The target is the ribonuclease P protein component from Actinomycetes.

Target sequence: MLSPRNRMRSSADFTETVRGGARGGGGTLMVHLNVGLTGESPLVGFVVSKAVGNSVVRHRVQRQLRHLMRERVNHVPAGARVVVRALPSAAGTPSERLGRDLDTALSVATRKVRR

Starting binder sequence: HKKKKLKKELEKLLKLFKEAYKKVKEAIQKGESIKEKEKEVDKLIAQAEANDGDEQVIILLKNAKNLEEVEIILEFFIEVAIEDIKIIEKKLKQ

All structures and binding changes here are computed predictions, not measurements.

Q: Binder Ala64, in a loop, only grazes target Ser11. Is the binder improved by Ala64Phe?

A: It appears not; predicted binding worsens. The phenylalanine also just grazes Ser11, so its bulk buys no packing and may suit the loop poorly.

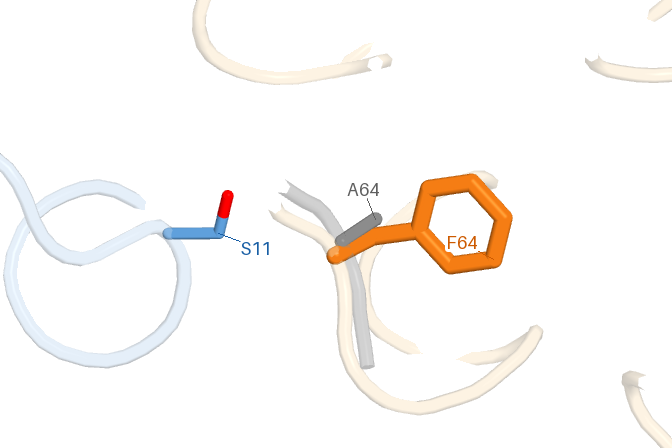
Ala64Phe near target Ser11, with the old side chain gray, the new one orange and target residues blue. These views use one predicted model apiece and draw its polar contacts as dashes; the text goes by what most predictions agree on, which may be fewer bonds.

Q: Phe76, on the binder's fourth helix, packs against target Phe14, Val18, His32 and Val47. How would you describe the impact of Phe76Leu on binding?

A: Strongly negative, the prediction says. Leucine keeps Phe14 and Val18 but loses His32 and Val47. It is probably too small to span this largely hydrophobic patch.

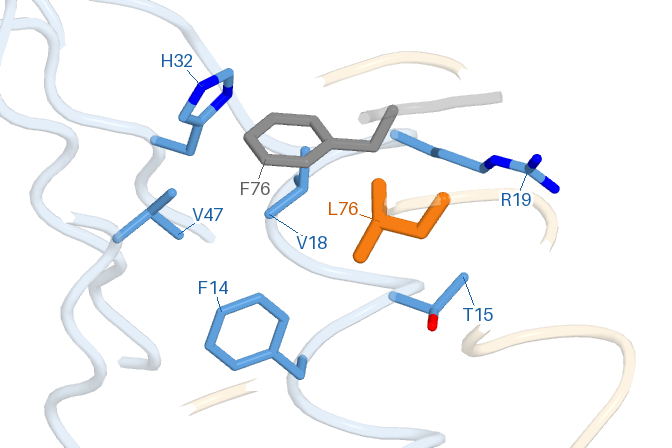
Phe76Leu with target Phe14, Val18, His32 and Val47.

Q: Asp84, on the same binder helix, forms a salt bridge with target Arg85, hydrogen-bonds to Ser49 and packs against Ala51 and Pro88. Does Asp84Lys leave affinity intact?

A: No, predicted affinity drops sharply. Lysine keeps the other contacts but loses the salt bridge, and its positive charge likely repels Arg85.

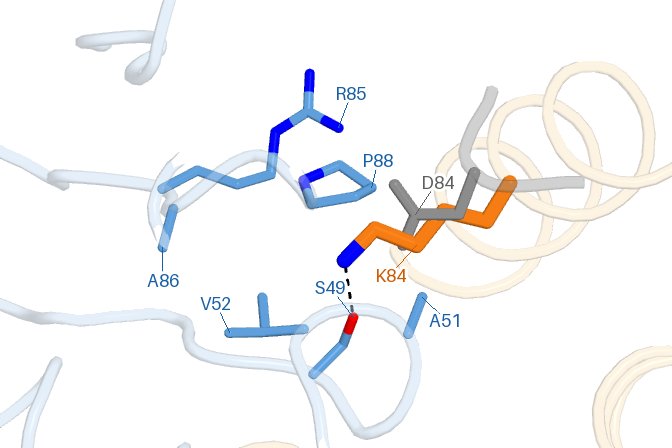
Asp84Lys with target Ser49, Ala51, Arg85 and Pro88.

Q: Binder Ile87, one turn further along, rests on target Pro88. Statement: Ile87Ala would impair recognition of the target. True?

A: Not true; modelled recognition stays about steady. Alanine still reaches Pro88, so the larger side chain seems dispensable.

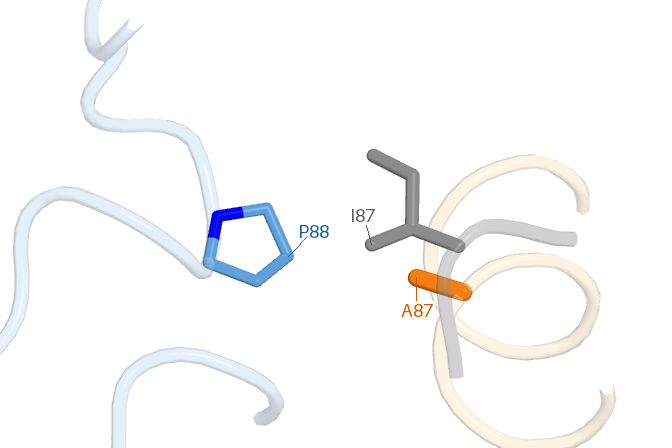
Ile87Ala beside target Pro88.

Q: Glu83, on the binder's fourth helix, forms salt bridges with target Arg23 and Arg85. If we swap in Glu83Asp, does the binder hold on any differently?

A: Yes, it is predicted to hold on better, and this variant becomes the running best. Aspartate pairs with Arg85 alone. The shorter, less flexible acid may secure that pairing at lower cost, though the contacts alone do not explain the gain.

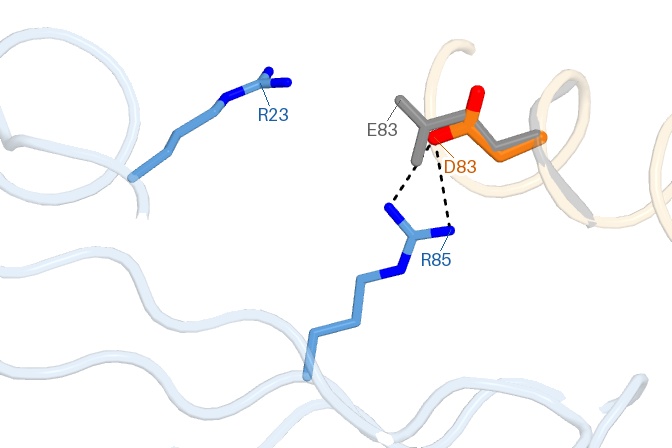
Glu83Asp with target Arg23 and Arg85.

Q: In the running best, Glu69 on the fourth helix lies against target Ser11, Ala12 and Thr15. Is the binder improved by Glu69Ala?

A: It appears not; computed binding weakens. Alanine only brushes Ser11 and Thr15, and binder Leu60 loses its backbone hydrogen bond to Ser11. A methyl group seems too small to cover this target helix.

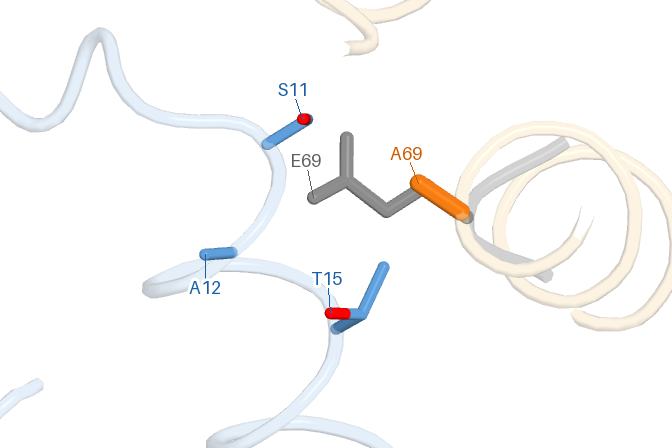
Glu69Ala with target Ser11, Ala12 and Thr15.

Q: Leu60, on the binder's third helix, packs against target Ser11 and Phe14 and makes a backbone hydrogen bond to Ser11. What impact does Leu60Gly have?

A: A negative one, according to the model. Glycine keeps only a faint touch on Ser11. Despite new contacts nearby, it probably leaves a gap beside Phe14 and loosens the binder's helix.

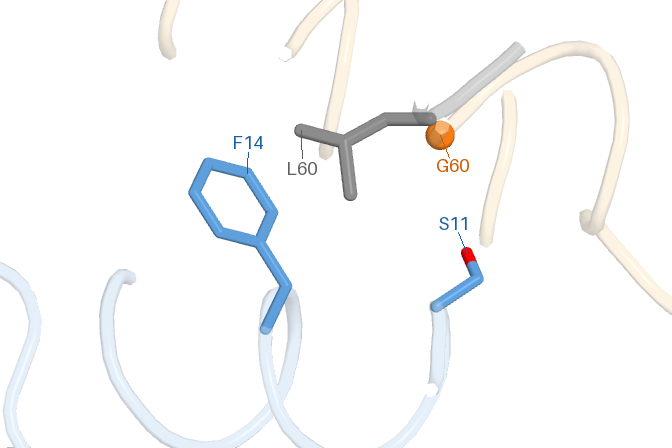
Leu60Gly with target Ser11 and Phe14.

Q: Leu10, in the binder's first helix, leans on target Lys50. Does Leu10Pro leave affinity intact?

A: No, predicted affinity falls steeply. Proline makes no stable target contact, and binder Leu6 also leaves Lys50. Lacking a backbone amide hydrogen, proline likely distorts the helix.

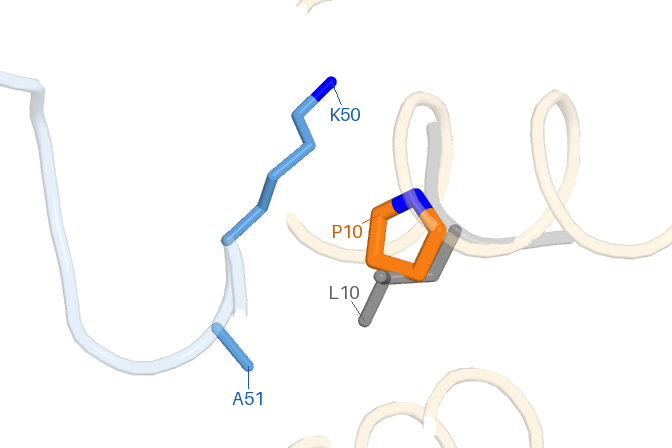
Leu10Pro near target Lys50 and Ala51.

Q: Binder Phe76 spans target Phe14, Val18, His32 and Val47. Statement: Phe76Met would impair recognition. True?

A: True; modelled recognition is badly impaired. Like leucine, methionine holds Phe14 and Val18 but misses His32 and Val47. Hydrophobicity alone seems insufficient without the ring's breadth.

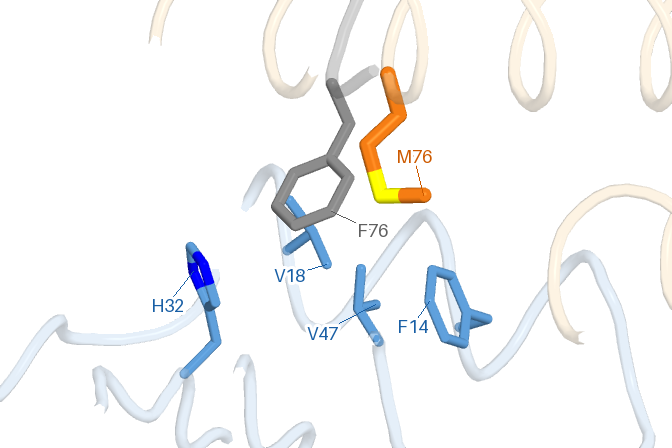
Phe76Met with target Phe14, Val18, His32 and Val47.

Q: Binder Leu10 packs against target Lys50. If we swap in Leu10Lys, does the binder hold on any differently?

A: Not really; the predicted hold is much as before. Lysine makes no lasting target contact, and the binder's Glu9 and Asp84 salt bridges lapse, while its Asp52 and Gly53 pick up Lys50. Since helix-friendly lysine is tolerated, proline's cost probably came from the backbone.

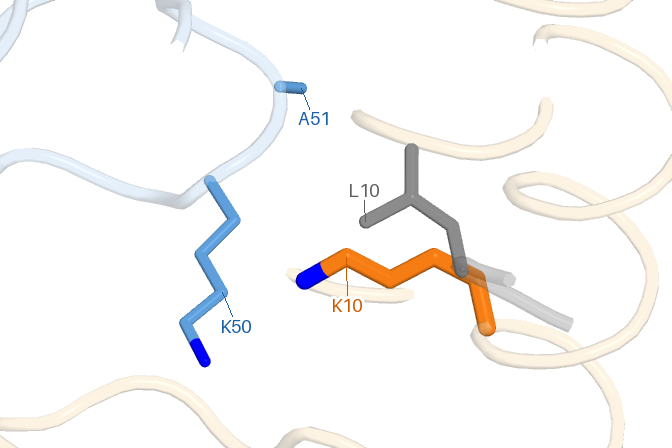
Leu10Lys near target Lys50 and Ala51.

Q: Leu6, also in the binder's first helix, packs against target Lys50. Is the binder improved by Leu6Ala?

A: It appears not; predicted binding declines. Alanine scarcely reaches Lys50, suggesting that leucine's cover of the lysine's hydrocarbon stem is useful. Contacts gained elsewhere do not make up for it.

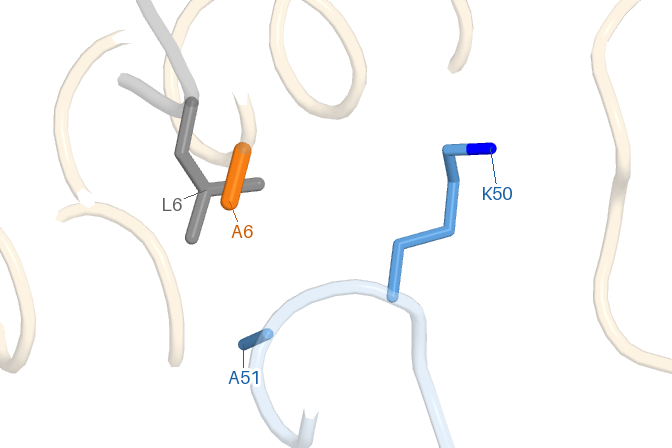
Leu6Ala near target Lys50 and Ala51.

Q: Binder Glu69 sits against target Ser11, Ala12 and Thr15. How would you describe the impact of Glu69Val?

A: Negligible, by the prediction. Valine packs against Ser11 and Ala12. Together with the alanine result, this suggests the position needs some bulk but no charge.

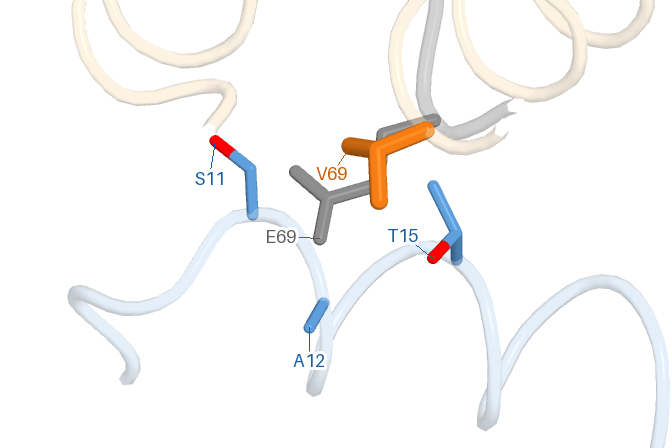
Glu69Val with target Ser11, Ala12 and Thr15.

Q: Binder Glu69 still touches target Ser11, Ala12 and Thr15. Does Glu69Gln leave affinity intact?

A: Predicted affinity actually increases, and Glu69Gln joins Glu83Asp in the running best. Glutamine packs against Ala12 and Thr15, gaining no new partner. It may help by keeping glutamate's reach without pressing a charge against uncharged residues.

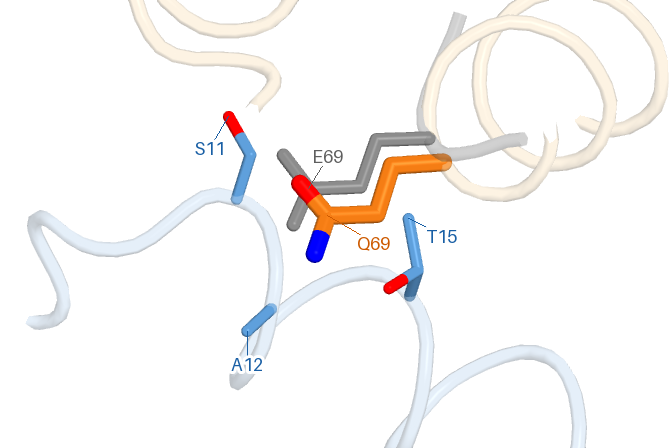
Glu69Gln with target Ser11, Ala12 and Thr15.

Q: In the running best, Asn51 on the second helix only skims target Lys50. Statement: Asn51Met would impair recognition. True?

A: Not true; computed recognition hardly moves. Methionine skims Lys50 too, so this side chain seems to matter little.

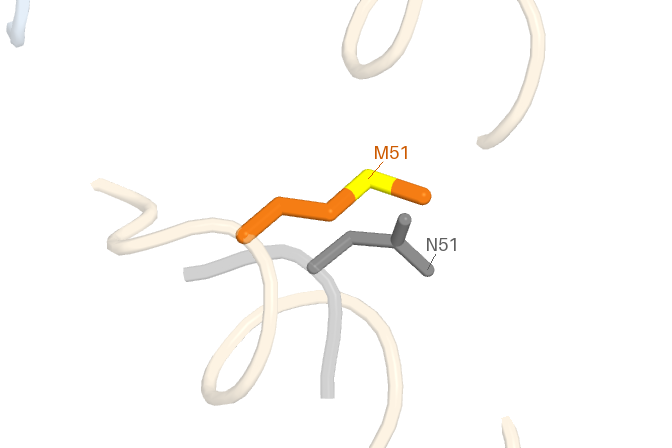
Asn51Met, with no target residue close enough to be drawn.

Q: Gln56, on the binder's third helix, lightly touches target Phe46 and Val47. If we swap in Gln56Tyr, does the binder hold on any differently?

A: Yes, it is expected to hold on better, and the substitution enters the running best. Tyrosine packs against target Phe14, Gly45, Phe46 and Val47 and hydrogen-bonds to the backbone of Met8. Its ring probably fills underused hydrophobic space while its hydroxyl finds a polar partner.

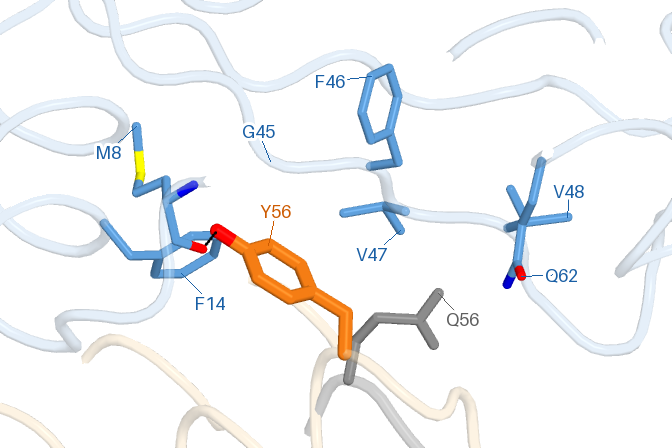
Gln56Tyr with target Met8, Phe14, Gly45, Phe46 and Val47.

Q: Binder Asp84 contacts target Ser49, Ala51 and Pro88 and pairs with Arg85. Is the binder improved by Asp84Tyr?

A: It appears not; predicted binding worsens. Tyrosine packs against target Ser49, Ala51, Arg85, Leu87 and Pro88 and hydrogen-bonds to the backbone of Ala86, but gives up the salt bridge and the Ser49 hydrogen bond. Broader packing apparently cannot replace the small acid, though it costs less than lysine's reversed charge.

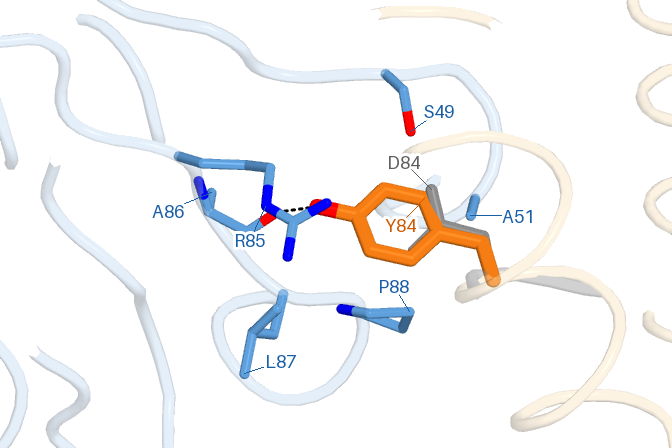
Asp84Tyr with target Ser49, Ala51, Arg85, Ala86, Leu87 and Pro88.

The best design overall carries Gln56Tyr/Glu69Gln/Glu83Asp. It is predicted to bind far better than the starting binder, and its interface is modelled with confidence.

Final binder sequence: HKKKKLKKELEKLLKLFKEAYKKVKEAIQKGESIKEKEKEVDKLIAQAEANDGDEYVIILLKNAKNLEQVEIILEFFIEVAIDDIKIIEKKLKQ

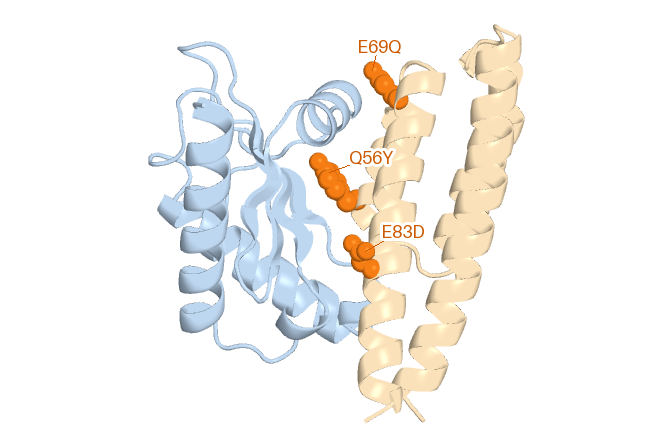
The final complex, with the target pale blue, the binder pale orange and the substituted side chains as orange spheres.

For this target, the predictions favor aromatic rings on the hydrophobic surface around its Phe14 and Val47. Binder Phe76 reaches across to target Val18 and His32, while binder Tyr56 adds packing and a hydrogen bond to the target's backbone. Binder Leu60 supports the same patch.

Beside target Arg85, they favor short acids at binder positions 83 and 84. Against target Ser11, Ala12 and Thr15, neutral glutamine does best of the residues tried at binder position 69. Leucine is preferred to alanine at binder position 6, near target Lys50 and Ala51. Binder positions 10, 51 and 87 are more forgiving, accepting lysine, methionine and alanine respectively.

In the binder, the predictions argue against replacing Phe76 with a nonaromatic side chain, putting lysine or tyrosine at 84, trimming positions 6, 60 or 69 to alanine or glycine, adding a bulky ring at 64, and placing proline within the first helix.